The target is a SpoIIAA-like protein from Marichromatium.

Target sequence: MLSQLIPAHGVSVSPDVVRQVLATAFAIDDGLLGDAVTIRVSGVSDDQNAMLMAELLLDRLCRVSGRVLVDVRRLHGRPSLASVYFLMRELPLRQHPPREVAILEREALRAHAEFHRTTAANTGVCFTYFFDVAAACAWLAAGR

Starting binder sequence: SFKIDLYKARLIVILVRLYEGDGNDNDEEDFKEIHKKMEKEVENDPSLSEEERKMYKEILKVLEKIFKELWKEWKEKKAAQ

Predicted starting complex, target first:
């Protein structure tokens, strides 16, 4: 897979080639929930991309303060529970700015979300899940 | 293996930041340090097959080539400011 993305001989790395090499099955974007700005994650999550997704999200979260909502409702698939366990133990604990993080998730994935939250808490990473859009919106509004 | 995936992810984060114009002066030193750590882990991980080891070594070469181009472009843009 990666060998197909190596530039041809004599061709320098262009922005288009970089975008192809860094292209993933997921995207992390600024989003809106009502009038509030959120972080939106979409596409596909699996064991192969879980670490990259986590590192990109943490990098983004380290540059914000206050209440931040990460909306993962359009993200399909999730890492296995084993991957979540090892991911949370291998991620470096970050000294972070004063921020409160919540994740907006689909109800169908509540059990996976609770495992993730508990596993993260055991490594010192704390966040809240919402499964209801109105509750998430109220939470964001209350922290502004 | 998870360590190798962690190092790979951290290298990619640096590349993404450089690609998006959000580089910083420490990126070259950080990239080289993490690249060396990944290289050592790939060489010493007993759970890797010979084929997996070759694959990760190729990945390291590709990431380094991309870094050199992005770093050069970032430094040129910064110098023009």
């Amino acid at each position: 897979m990666l060998s197909q993305l190596i530039p041809a001989h004599g061709v320098s790395v262009s922005p288009d080639v970089v975008r192809q090499v860094l292209a993933t099955a997921f995207a992390i974007d600024d989003g809106l929930l009502g009038d509030a700005v959120t972080i939106r994650v979409s596409g596909v999550s699996d064991d192969q991309n879980a670490m990259l997704m986590a590192e990109l999200l943490l990098d983004r979260l380290c540059r914000v303060s206050g209440r931040v909502l990460v909306d993962v409702r359009r993200l399909h698939g999730r890492p296995s529970l084993a991957s979540v366990y090892f991911l949370m133990r291998e991620l470096p604990l970050r000294q972070h700015p004063p921020r409160e993080v919540a994740i907006l998730e689909r109800e169908a994935l509540r059990a996976h979300a609770e495992f993730h939250r508990t596993t993260a808490a055991n490594t010192g990473v704390c966040f809240t899940y919402f499964f209801d859009v109105a509750a998430a919106c109220a939470w964001l509004a209350a922290g502004r | 293996s998870f360590k190798i995936d962690l190092y790979k992810a951290r290298l990619i984060v640096i590349l993404v930041r450089l690609y998006e114009g959000d580089g910083n002066d420490n990126d070259e030193e950080d990239f080289k340090e993490i690249h060396k750590k990944m290289e050592k882990e790939v060489e010493n991980d007993p759970s890797l097959s010979e084929e997996e080891r070759k694959m990760y070594k190729e990945i390291l070469k590709v990431l380094e080539k991309i870094f050199k181009e992005l770093w050069k472009e970032w430094k040129e843009k910064k110098a023009a400011q």

Nothing here has been tested at the bench: every structure and every effect on binding is a model's prediction.

## Candidate 1: I66V+E69V

Both changes fall in the binder's third helix, where I66 rests against target V21 and E69 only grazes target V13. Applied to the starting design, I66V+E69V yields a binder predicted to be tighter, which becomes the incumbent.

V66 touches target V18 as well as V21, and V69 settles against target V13. Binder I59 and V62 also pick up target I6 and P7, respectively. The helix may sit more snugly on this nonpolar patch, though neither change can be credited alone.

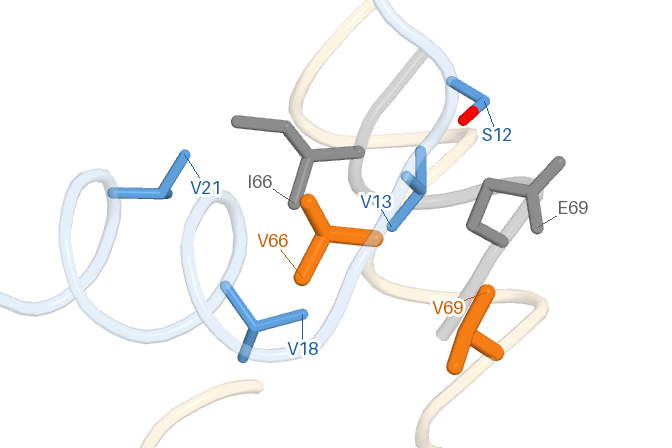
I66V+E69V near target S12, V13, V18 and V21, with old side chains in gray, new ones in orange and target residues in blue. Each close-up shows one of several predicted models, with close polar atoms joined by dashes; only those that persist from model to model count as bonds in the text.

## Candidate 2: I12V+V62M

Binder I12, in the first helix, touches target L52, while V62, in the third, touches target P7. The I12V+V62M complex is predicted to hold together less tightly than the incumbent's, so both changes are dropped.

The model cannot place this variant reliably. Trimming one contact while lengthening another might spoil the fit, but no dependable structure shows how.

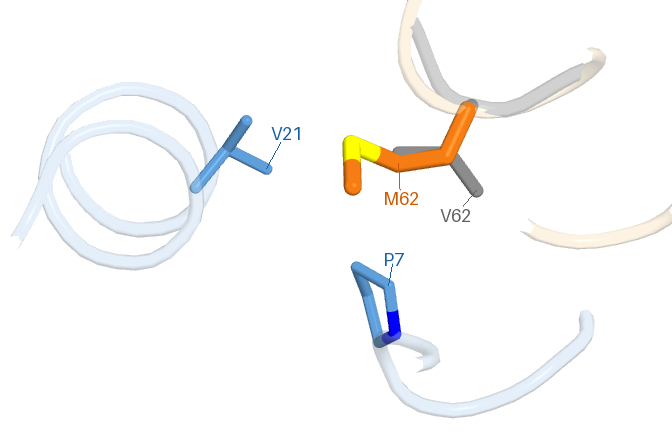
V62M laid onto the earlier design's pose, near target P7 and V21.

## Candidate 3: Y19F+E52D+I59R

Y19, in the binder's first helix, lies against target V18 and L22. In its third helix, E52 has no lasting partner and I59 touches target I6. The calculations indicate that Y19F+E52D+I59R disfavors complex formation, and the incumbent stays.

No trustworthy arrangement emerges. A charged arginine beside the target's nonpolar I6 is a plausible cause, but its effect cannot be separated from those of the two milder changes.

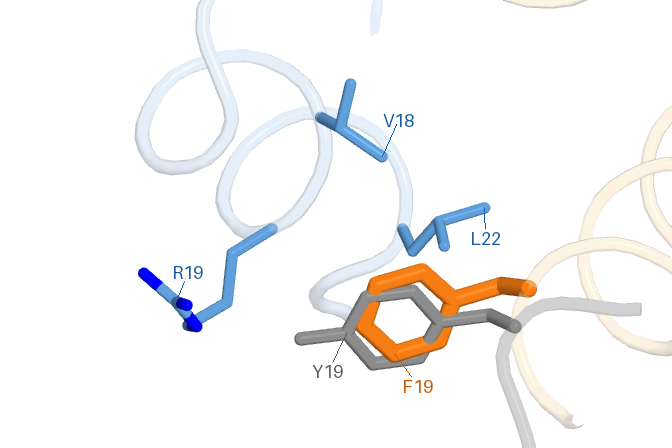
Y19F beside target V18, R19 and L22.

## Candidate 4: Y19N

Binder Y19 now changes alone, trading the ring that covers target V18 and L22 for a small polar amide. Y19N yields a tighter predicted binder and is carried forward.

N19 keeps only the contact with target L22. Elsewhere, binder R10 comes to lie against target E55, and binder V62 leaves target P7. The ring is evidently dispensable, and removing it may let the first helix settle differently.

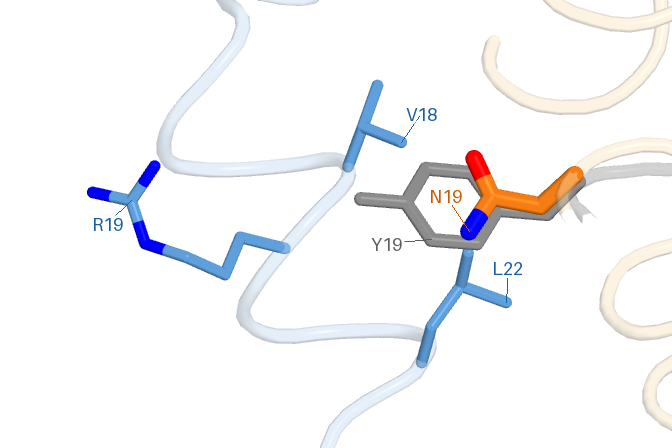
Y19N beside target V18, R19 and L22.

## Candidate 5: K65W

K65, in the binder's third helix, leans on target V13. The modelled K65W complex is less tight than the incumbent's, so lysine stays.

The tryptophan reaches target P7, V13 and V17, and binder V62 gains target L2 and V21. These added contacts do not explain the result, a reminder that touching more of a target need not mean fitting it better.

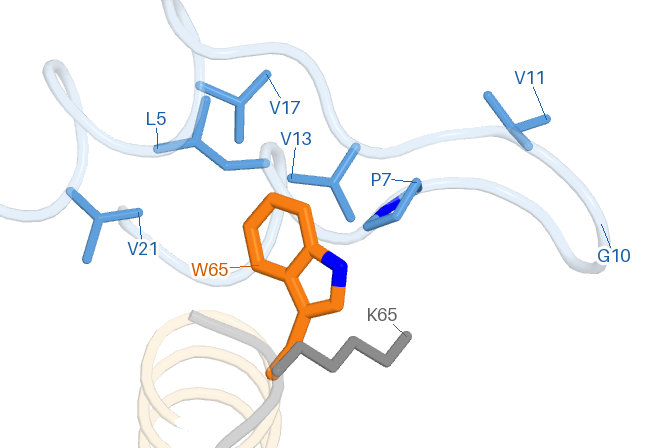
K65W among target residues including P7, V13, V17 and V21.

## Candidate 6: F2H

At the start of the binder's first helix, F2 sits against target F86 and E90. By calculation, F2H disfavors complex formation, and it is set aside.

Histidine touches target M51 and F86 but no longer E90. Its smaller, more polar ring is probably a poorer partner than phenylalanine for the methionine and the aromatic ring on this part of the target.

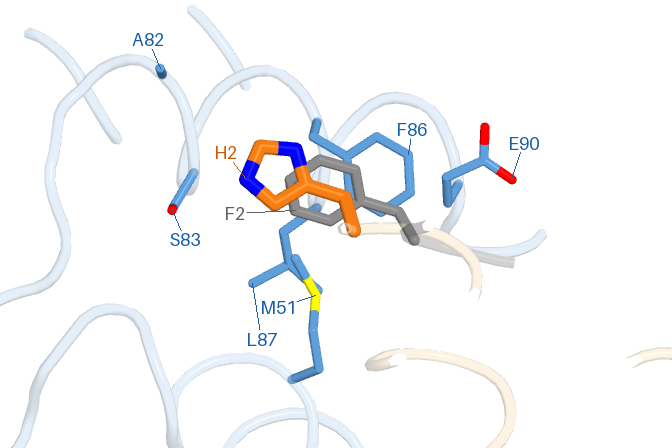
F2H among target residues including M51, F86 and E90.

## Candidate 7: L6F

One turn along that helix, binder L6 nestles among target M51, E55 and P92. L6F yields a binder predicted to be far looser, and the incumbent keeps its leucine.

The model finds no convincing placement for the variant. A likely reading is that the space suits a branched aliphatic side chain and cannot take a broad, rigid ring.

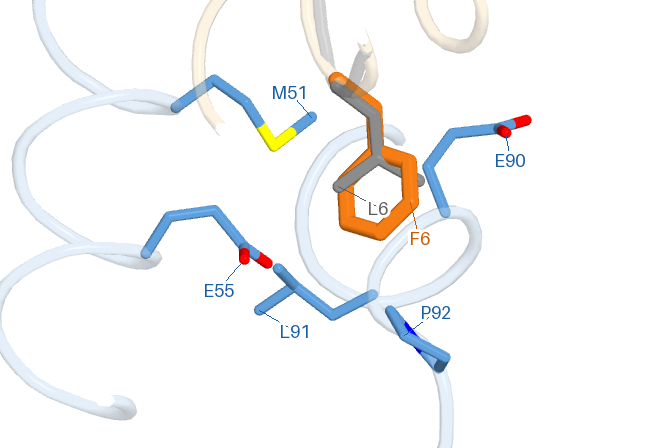
L6F overlaid on the earlier design's pose, with target M51, E55 and P92 among its neighbors.

## Candidate 8: K3E+R10M+E58A

In the binder's first helix, K3 brushes target E90, and R10 lies along target E55 and forms a salt bridge with it. E58, in the third helix, touches target I6. The K3E+R10M+E58A variant is expected to bind far less tightly than the incumbent and is discarded.

Its position on the target is uncertain. Methionine cannot preserve the salt bridge, and a glutamate near target E90 could add repulsion, but either explanation is an inference from changes made together.

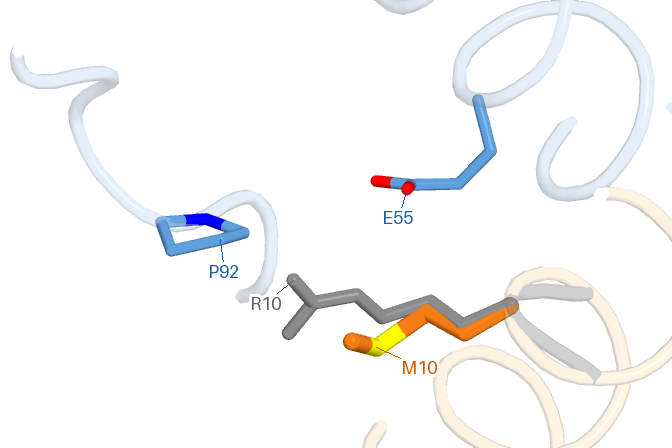
R10M laid onto the earlier design's pose, near target E55 and P92.

## Candidate 9: K3R+R10L

This time binder K3, at the edge of target E90, keeps its positive charge, while R10, the partner of target E55, becomes leucine. The calculations indicate that K3R+R10L strongly disfavors complex formation, so the incumbent stands.

Again there is no reliable structure. Both this candidate and the previous one replace R10 with a nonpolar residue, which points to the lost salt bridge, although R10 is not changed alone in either.

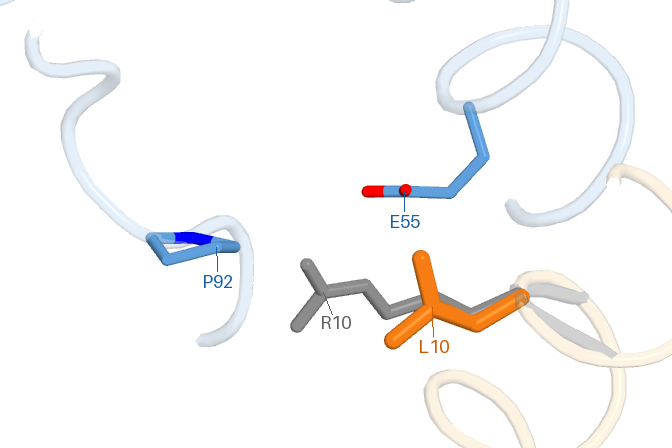
R10L laid onto the earlier design's pose, near target E55 and P92.

## Candidate 10: L15Y

L15, in the binder's first helix, makes only glancing contact with target V21 and L22. L15Y gives a looser binder in the model and is not kept.

Tyrosine rests on target V21, while binder V66 gains target V13 and loses target V18. The larger ring may nudge the third helix away from a better seat.

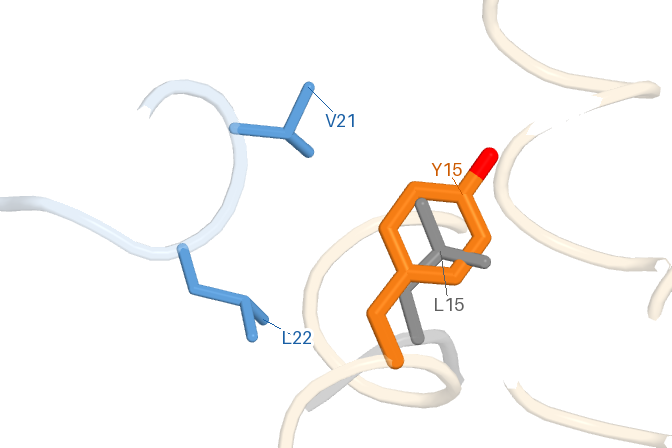
L15Y beside target V21 and L22.

## Candidate 11: K68E

K68 lies in the binder's third helix and has no persistent contact with the target. The K68E complex is predicted to be tighter than the incumbent's, and this variant takes over.

Glutamate stays clear of the target too, so contacts do not account for the gain. Reversing the charge might help at longer range or steady this lysine-rich helix.

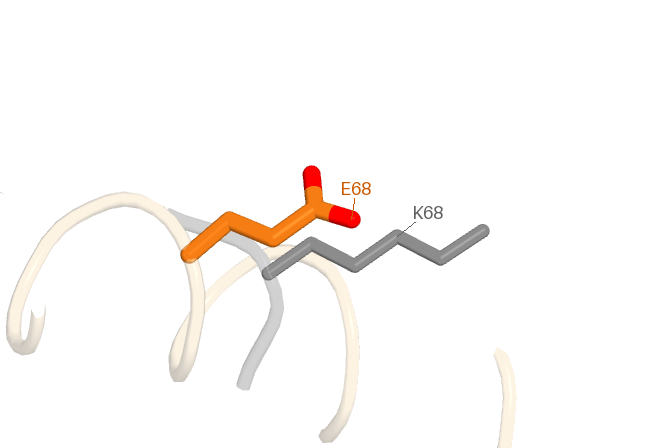
K68E, with no target residue close enough to be drawn.

## Candidate 12: V69K

Binder V69, introduced in the first candidate, rests on target V13. The calculations indicate that V69K favors complex formation, and the change joins the incumbent.

Lysine keeps target V13 and extends to V18, while binder L15 closes onto target L22. The long hydrocarbon stem of lysine can probably cover both valines while its charged tip stays in water, something the shorter original glutamate would do less easily.

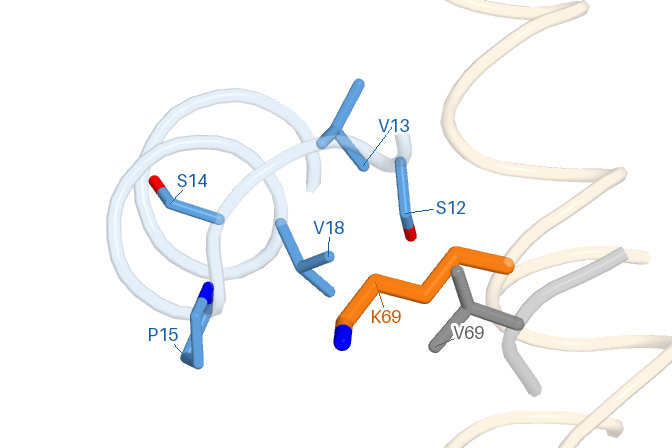
V69K beside target S12, V13, S14, P15 and V18.

## Candidate 13: L6Y

Binder L6, still set among target M51, E55 and P92, now becomes tyrosine. L6Y yields a binder with far weaker predicted affinity, so leucine remains.

Tyrosine retains target M51 and E55 but loses P92. Binder R17 moves against target D59, but binder F2 loses target M51 and L91, and R10 no longer lies snugly along target E55. Taken with L6F, this suggests that an aromatic ring is too bulky here and unsettles its neighbors.

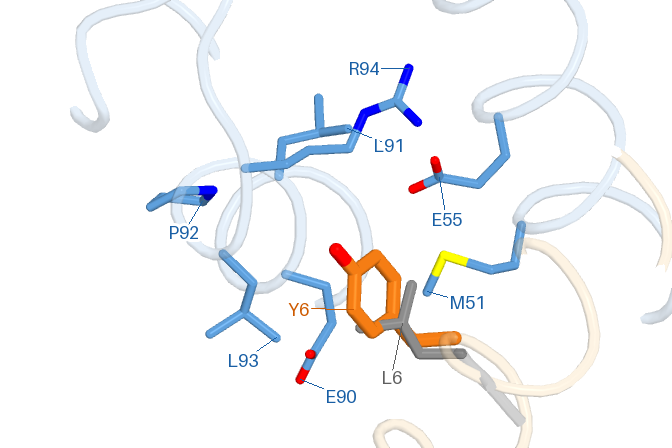
L6Y among target residues including M51, E55, L91 and P92.

## Candidate 14: R17P

R17, late in the binder's first helix, forms a salt bridge with target D59. The R17P complex is computed to be far less tight than the incumbent's, and the change is rejected.

The model settles on no clear binding arrangement. Proline removes the charge and also tends to break helices, so the loss could reflect the salt bridge, the backbone or both.

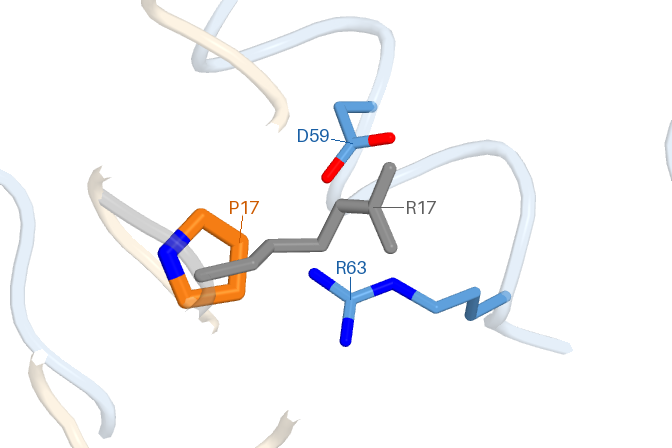
R17P overlaid on the earlier design's pose, near target D59 and R63.

## Candidate 15: I4V+D5K+V16T

All three changes lie in the binder's first helix: I4 has no regular target partner, D5 touches target M51, and V16 touches target L56. By calculation, I4V+D5K+V16T favors complex formation, and all three are carried forward.

V4 remains off the interface, while K5 and T16 keep their predecessors' partners, so the contacts offer no explanation. Swapping aspartate for lysine may suit a target surface bearing E55 and E90, and threonine preserves valine's branched shape, but no single change can take the credit.

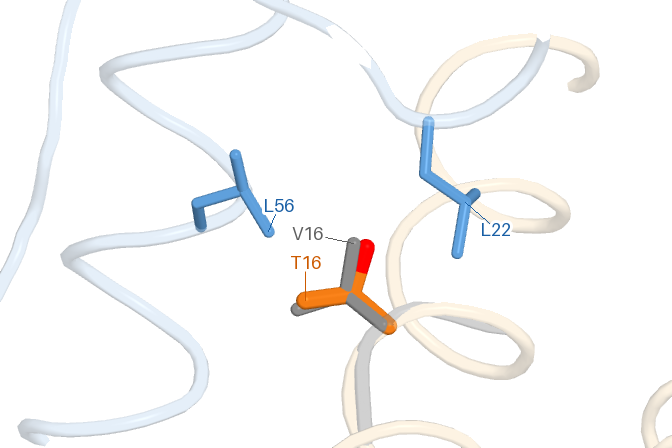
V16T beside target L22 and L56.

## Candidate 16: A9F

A9, midway along the binder's first helix, sits against target L52 and E55. A9F yields a binder expected to be far looser, and alanine stays.

The variant cannot be positioned with confidence. Alanine probably marks a point where the helix comes very close to the target, leaving no room for a ring.

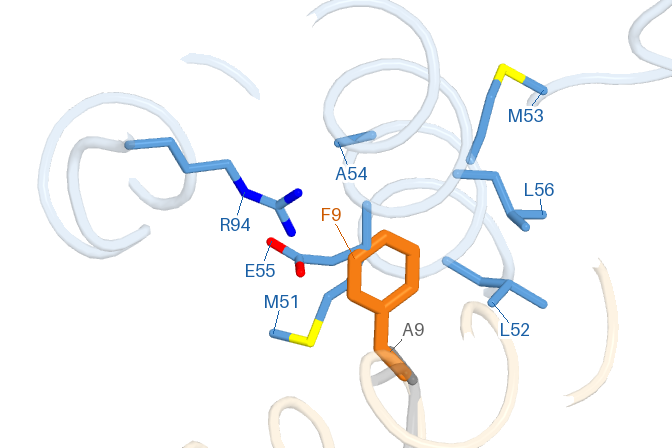
A9F laid onto the earlier design's pose, among target residues including M51, L52, E55 and L56.

## Candidate 17: R10Y+V13L+T16I

Binder R10 pairs with target E55, though it also lies near the like-charged target R94. Further along the first helix, binder V13 touches target E55, L56 and D59, and T16 touches target L56. The R10Y+V13L+T16I variant is predicted to bind far less tightly than the incumbent and is dropped.

No dependable complex is available to inspect. The result fits the other losses of R10, but the larger side chains at positions 13 and 16 could also crowd target L56.

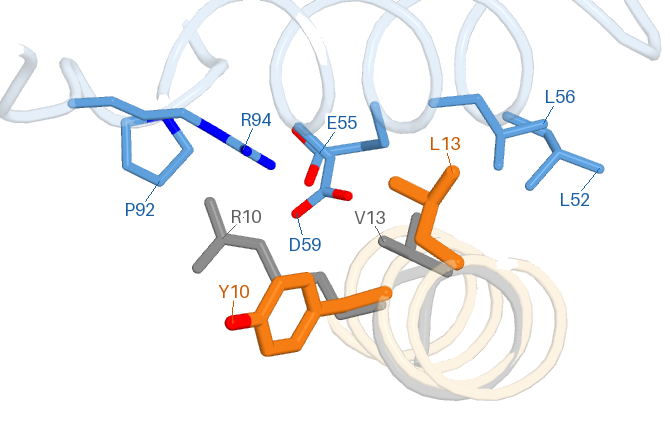
R10Y+V13L overlaid on the earlier design's pose, near target residues including E55, L56, D59 and R94.

## Candidate 18: I12L+R17Y+I59N

In the binder's first helix, I12 touches target L52, and R17 pairs with target D59 near the positive target R63. In the third, I59 now touches target L2. The calculations indicate that I12L+R17Y+I59N strongly disfavors complex formation, leaving the incumbent in place.

The variant's placement is unresolved. It gives up a salt bridge, reshapes one nonpolar side chain and makes another polar, and any of these could contribute.

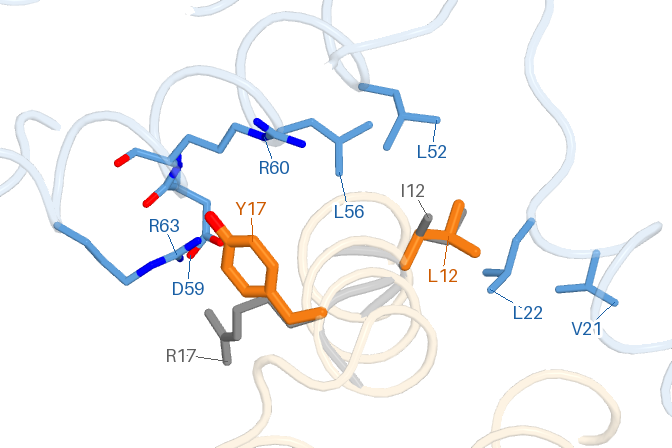
I12L+R17Y laid onto the earlier design's pose, near target residues including L52, L56, D59 and R63.

## The resulting design

The best design overall is candidate 15, which carries I4V+D5K+V16T+Y19N+I66V+K68E+E69K relative to the start. It is predicted to bind far better than the starting design, and its interface is modelled with confidence.

Final binder sequence: SFKVKLYKARLIVILTRLNEGDGNDNDEEDFKEIHKKMEKEVENDPSLSEEERKMYKEILKVLEKVFEKLWKEWKEKKAAQ

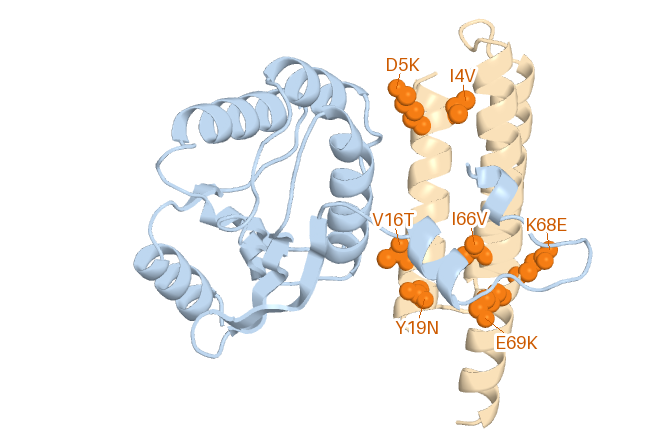
The whole final complex, with the target in pale blue, the binder in pale orange and side chains that differ from the start as orange spheres.

## What this target wants from a binder

The predictions favor a first helix that lays closely fitted nonpolar side chains along the target helix bearing M51, L52, E55 and L56. Binder position 2 prefers phenylalanine to histidine beside target F86, position 6 suits leucine, and position 9 suits a small alanine. Binder I12 and V13 continue this face, though neither is changed alone, and threonine is accepted at 16. Binder R10 and R17 add salt bridges to target E55 and D59, and every candidate lacking either is predicted to bind far worse, albeit with other changes or a proline involved.

On the third helix, the predictions favor aliphatic side chains at binder positions 59, 62, 66 and 70, facing target L2, I6, V18 and V21, with lysines at 65 and 69 lying across target V13. They also prefer glutamate at the noncontacting position 68 and, back on the first helix, asparagine over tyrosine at 19.

The predictions argue against giving up either arginine, putting proline in the first helix, or introducing aromatic bulk at binder positions 15 and 65 and, above all, at 6 and 9.